Shaping a minibinder for holo-[acyl-carrier-protein] synthase

How can a small protein cover a surface where charged arginines lie among aromatic rings and aliphatic side chains? Nonpolar groups gain from shedding water, while charged groups pay for it. That was the problem posed by this site on holo-[acyl-carrier-protein] synthase. All structures and binding outcomes here were computed, not measured.

The target sequence was: MGIIGIGVDIADVPRFQEHIERVPELLDRLLTPAEQLKKNGRRRSPESLAARFSAKEALVKALQFPQIIPWQEAEVVSAFSGAPSFRLSGWVLEMFRQRGGEHVHLSITHDGDRTITYVIVEGSGPSLSPPVDQPAPPLPGTEEHDRALAQFRADVALRRQERNRMREEARRNNPG

The starting binder, 63 residues in three helices, was: MSEEEREEREDFLEFRERLEELARQFGASALFAEFEELLEQFGVSEEERETFERAFEDVLLGR

Each step mutated the running best binder, initially this starting design, and was compared with it.

The first step, E21->V with Q41->W, was predicted to be deleterious. On binder helix 1, E21 had formed a salt bridge with target R159. On helix 2, Q41 had hydrogen-bonded to the backbone of target R153 and touched V156. The variant could not be placed reliably, leaving the cause unresolved, and it was dropped.

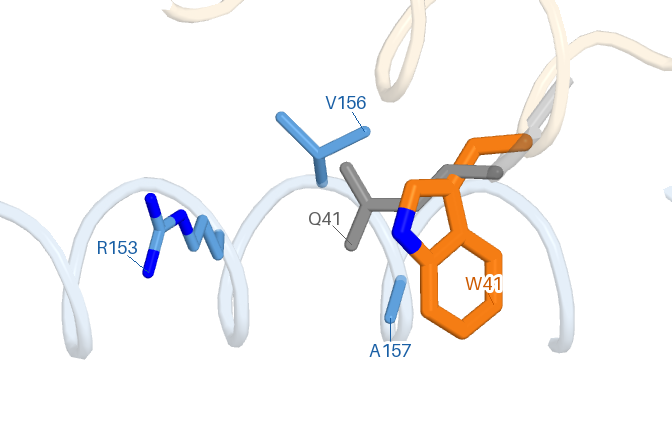
Q41->W is shown near target R153, V156 and A157, with the old side chain gray, the new one orange and target residues blue. Here and below, any dashes link polar atoms that lie close in one sampled model; a bond that most other predictions lack is treated as absent in the text.

With A33->Y and F35->P, both in helix 2, the modelled interface deteriorated sharply. A33 had only grazed target R15, while F35 had rested against target H19. No trustworthy pose emerged, and neither mutation was kept. Proline lacks a backbone amide hydrogen and may have disrupted the helix, besides removing an aromatic contact.

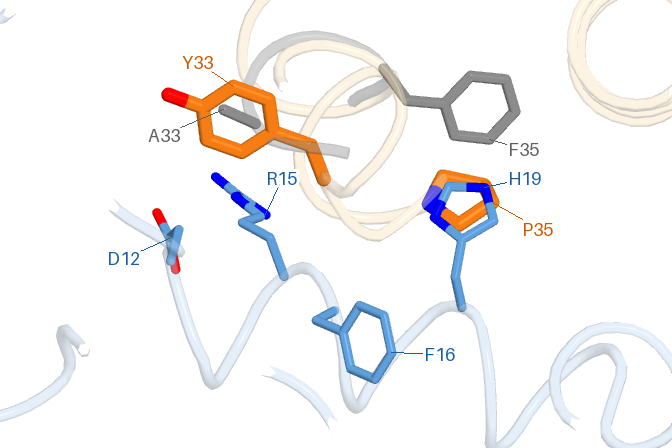
A33->Y and F35->P are overlaid on the earlier pose beside target D12, R15, F16 and H19.

F35->D with R49->M was predicted to be strongly deleterious and was discarded. Aspartate replaced the ring facing target H19, and methionine removed a helix 3 charge close to target R22. The placement was again uncertain, but both replacements of F35 were consistent with a need for its ring.

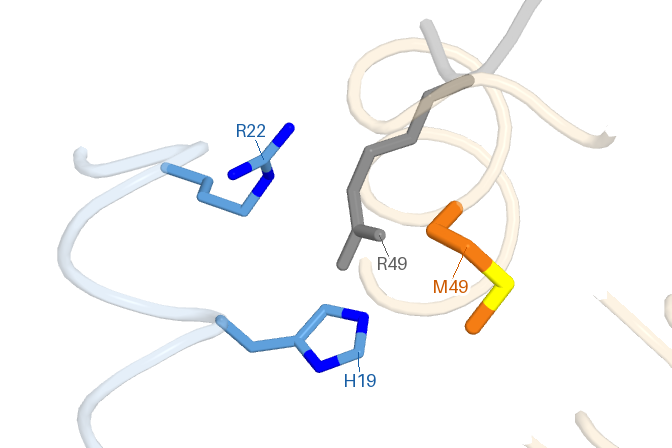
R49->M is overlaid on the earlier pose near target H19 and R22.

E7->Q with E14->R was predicted to be neutral, so the running best stood. These helix 1 glutamates had paired with target arginines, E7 with R167 and R171, and E14 with R160 and R163. Neither replacement held a steady contact, and binder E10 and D11 also lost salt bridges. Perhaps these ion pairs contributed little once competition from water was considered.

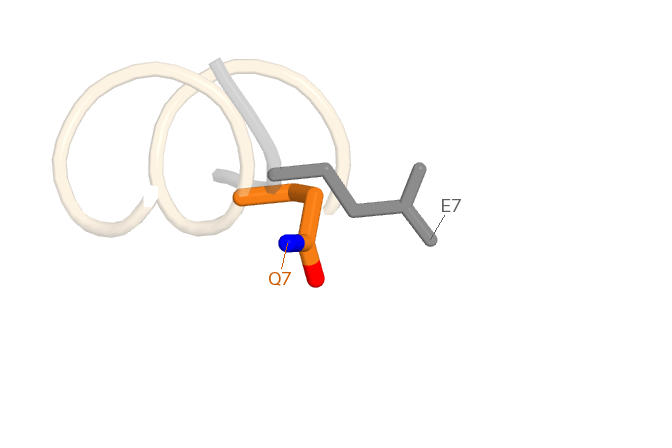
E7->Q is shown with the old binder overlaid on the new pose.

A23->V and Q41->I improved the modelled interface and were carried forward. On helix 1, valine packed against target Q67 and I68, where alanine had scarcely reached Q67. Isoleucine gave up glutamine's hydrogen bond but nestled among target R153, V156, A157 and R160. Arginine's hydrocarbon stem can support nonpolar packing, so better surface coverage plausibly helped, although neither mutation was tested alone.

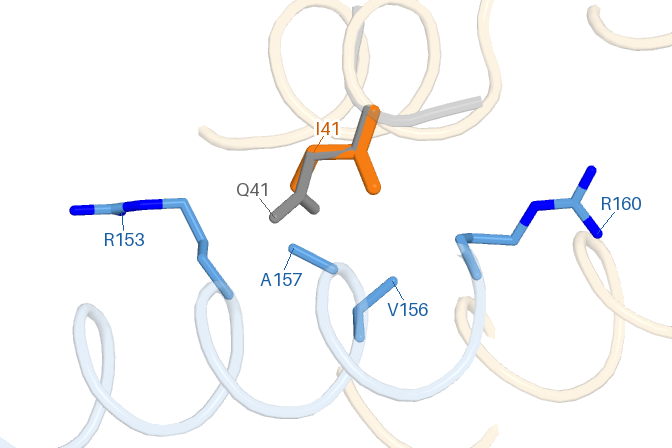
Q41->I is shown among target R153, V156, A157 and R160.

The next step, F26->M with I41->S, was predicted to destabilize the complex. On helix 1, methionine kept phenylalanine's contacts with target A148 and L149 but lost F152. Serine only brushed the patch that isoleucine had covered. The reduced packing apparently outweighed new contacts elsewhere, and the pair was set aside.

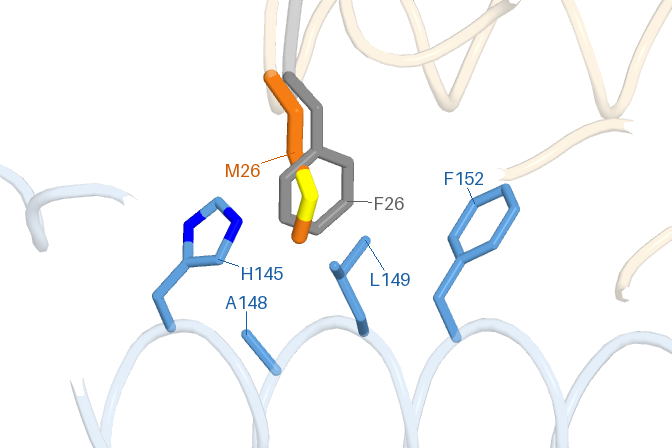
F26->M is shown beside target H145, A148, L149 and F152.

E7->D with R18->V was predicted to be beneficial and became the running best. Aspartate preserved the salt bridges to target R167 and R171. Further along helix 1, valine kept the contact with target V156, added F152, and removed a positive charge near R159. Less repulsion and more packing offered a likely explanation, though the mutations were not separated.

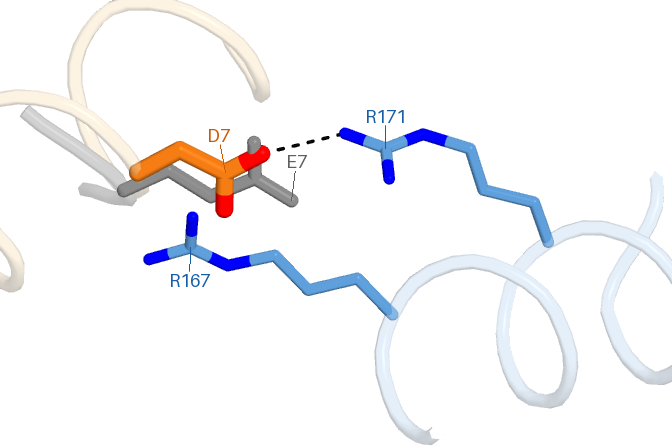
E7->D is shown with target R167 and R171.

S2->T and F52->Y left the modelled interface about as favorable as before and were not adopted. Neither position, in a loop and helix 3 respectively, touched the target steadily before or after. A new backbone hydrogen bond between binder S29 and target E57 brought no evident advantage.

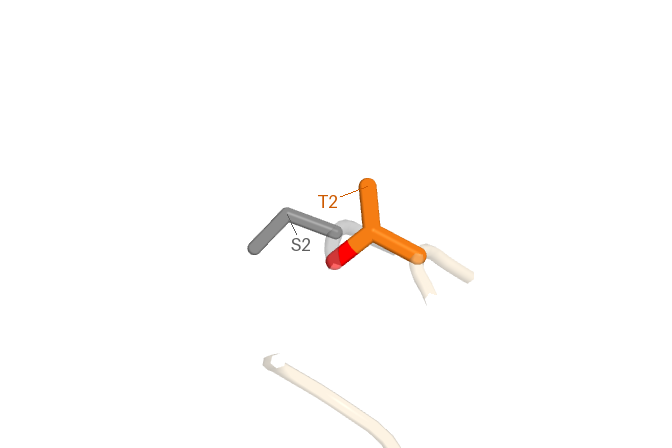
S2->T is shown with no target residue near enough to draw.

E14->S with E57->I was predicted to be deleterious and was dropped. Serine lost the salt bridges to target R160 and R163. On helix 3, isoleucine turned a glancing contact with target V23 into packing, while binder E53 left target H19 and V23 for R22. Since position 14 had earlier lost its bridges in a neutral step, the helix 3 rearrangement may have mattered more.

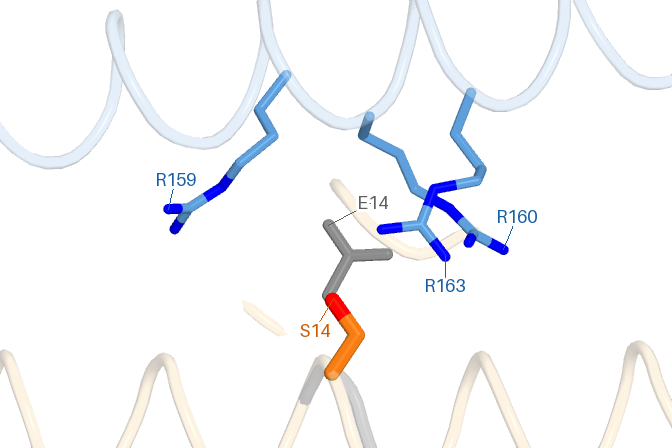
E14->S is shown near target R159, R160 and R163.

When D7->E and I41->Q restored the starting residues, the modelled interface deteriorated, and the running best stood. Position 7 kept the same partners. Glutamine regained its hydrogen bond to the backbone of target R153 but lost packing against R153 and A157, suggesting that this patch valued nonpolar coverage above that bond.

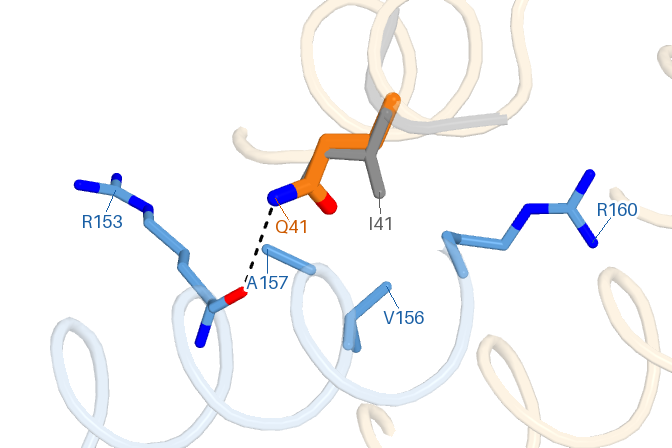
I41->Q is shown among target R153, V156, A157 and R160.

E10->Q with L60->N was predicted to destabilize the complex severely and was discarded. On helix 1, glutamine still touched target R163 and R167, but without salt bridges. On helix 3, leucine had lain against target L26, L30, F53 and W71, whereas asparagine made no lasting contact. The binder shifted, and its V23 left target Q67 and I68, as though a hydrophobic anchor had been released.

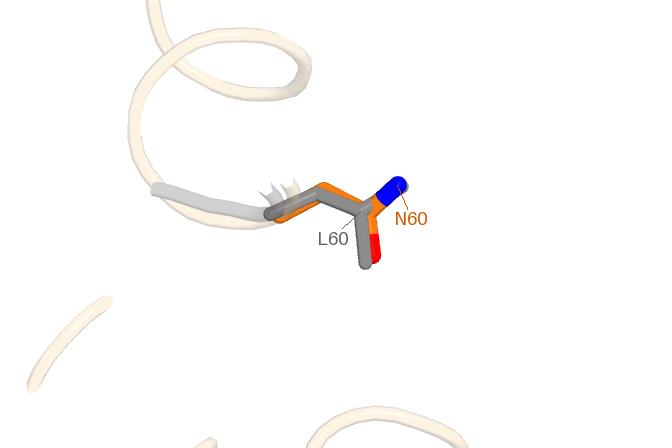
L60->N is shown with the old binder overlaid on the new pose.

After E3->I and L22->I, both in helix 1, the modelled interface deteriorated greatly, and neither was retained. Position 3 lost its salt bridge to target R171. Position 22 still touched target F152, but nearby binder E21 lost its bridge to target R159, and binder Q25 lost contact with F152. Isoleucine branches closer to the backbone than leucine and may have disturbed this packing.

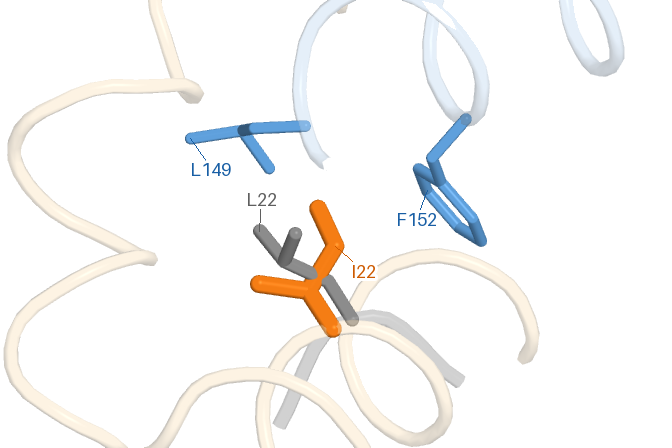
L22->I is shown beside target L149 and F152.

E21->A with E34->F was predicted to be strongly deleterious and was set aside. E21 had touched target F152 and paired with R159, while E34, on helix 2, had touched target L149 and paired with R153. Losing side chains that supplied both packing and complementary charge may have been costly, but no dependable pose was available to show it.

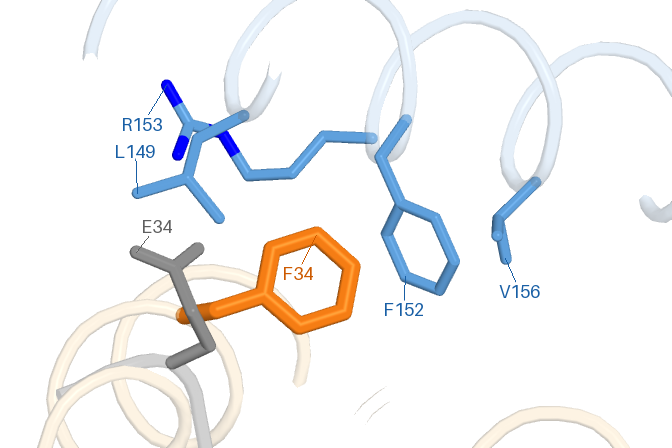
E34->F is overlaid on the earlier pose near target L149, F152, R153 and V156.

Together, E3->R, R9->I, F12->A and F52->Y were predicted to stabilize the complex, and all entered the running best. Position 3 exchanged its salt bridge with target R171 for a hydrogen bond to the backbone of target N174. Positions 9 and 12 on helix 1, like 52, had no steady target contact before or after. Elsewhere, binder F32 gained packing against target L30. These contacts did not establish which mutation helped.

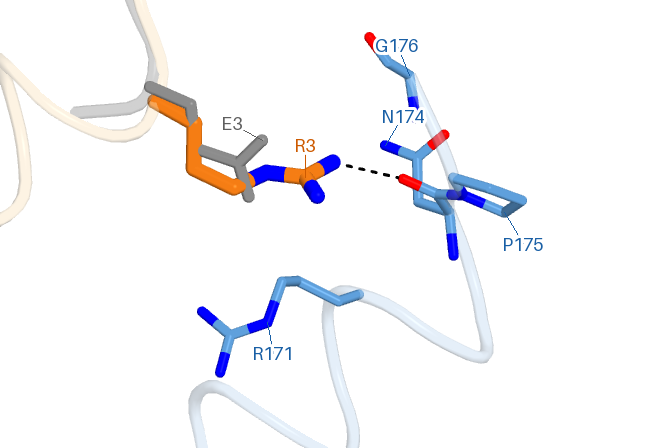
E3->R is shown near target R171, N174, P175 and G176.

A33->I with R49->K was predicted to be neutral and was not kept. Isoleucine, like alanine, only skimmed target D12 and R15. Lysine lost arginine's packing against target R22 but remained a positive charge beside it, while binder E36 replaced E46 as that residue's salt-bridge partner. The changes may have roughly cancelled.

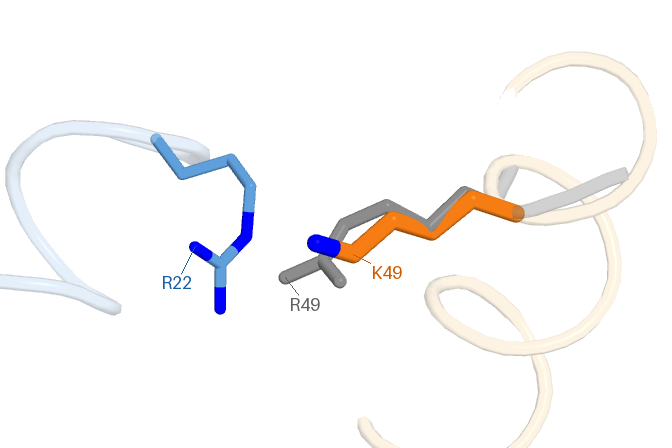
R49->K is shown beside target R22.

The charge reversals E34->K and E46->K were predicted to destabilize the complex and were dropped. K34 still touched target L149, but put a like charge beside R153 where a salt bridge had been. On helix 3, K46 lost the pairing with target R22. Binder E37 and E36 formed bridges to those arginines, apparently without fully compensating.

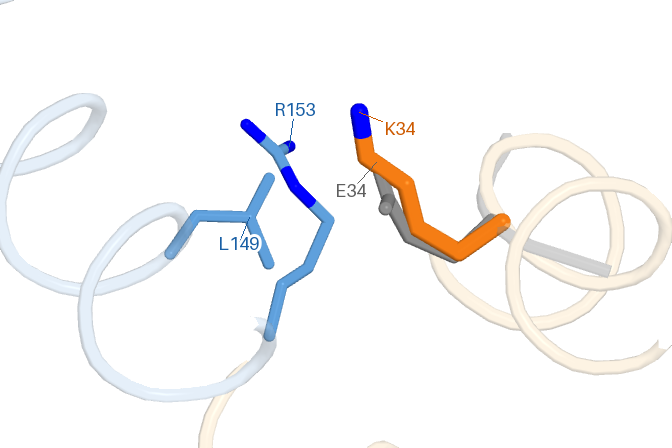
E34->K is shown with target L149 and R153.

With D7->E and F56->I, the modelled interface deteriorated, leaving the running best unchanged. Glutamate kept its contacts with target R167 and added a bridge to R171. On helix 3, however, phenylalanine had spanned target H19 and L26, and isoleucine reached only H19. Binder L60 also lost contact with target F53, so the ring may have supported neighboring packing.

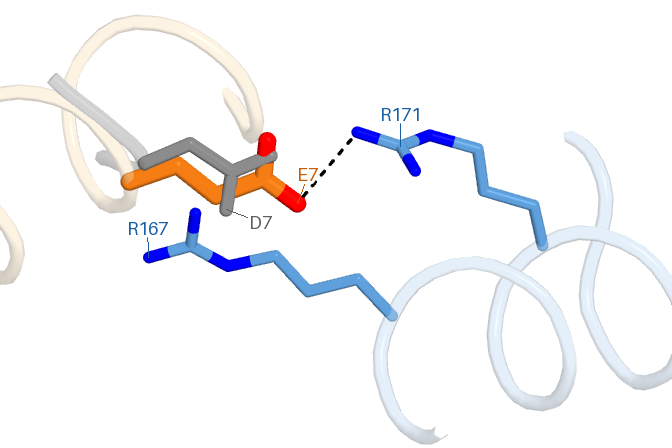
D7->E is shown with target R167 and R171.

The best design overall carried E3->R, E7->D, R9->I, F12->A, R18->V, A23->V, Q41->I and F52->Y. Its modelled interface was greatly improved over the start and was predicted with confidence.

Its sequence was: MSREERDEIEDALEFREVLEELVRQFGASALFAEFEELLEIFGVSEEERETYERAFEDVLLGR

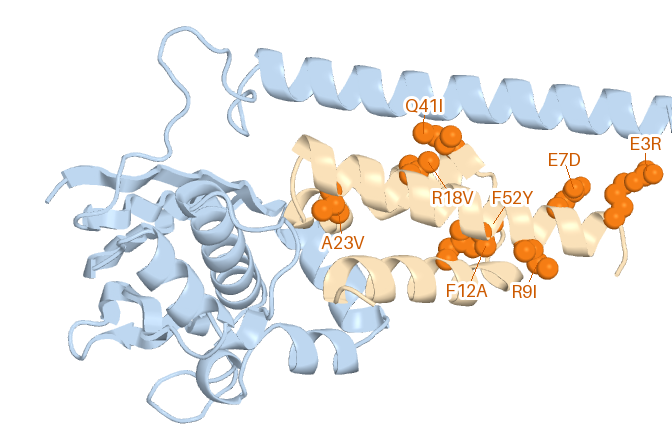
The whole final complex is shown with the target pale blue, the binder pale orange and the side chains that differ from the start as orange spheres.

What, then, did this target want from a binder? The predictions favored nonpolar packing in two main regions. Binder V18, L22, F26 and I41 covered the target helix running from A148 to R160, with a compact aliphatic residue apparently suiting position 41 better than a polar or very bulky one. Binder F32, F35, F56 and L60 brought aromatic rings and a leucine to the surface around target H19, L26, L30, F53 and W71. Binder V23 added packing against target Q67 and I68.

Around that packing, the predictions favored acidic side chains at binder positions 21, 34 and 46, facing target R159, R153 and R22, while the salt bridges at binder positions 3, 7 and 14 seemed more dispensable. They argued against proline within helix 2, polar replacements for the packing residues, and new positive charges beside target arginines. Because the mutations always came in groups, each of these preferences remained an inference.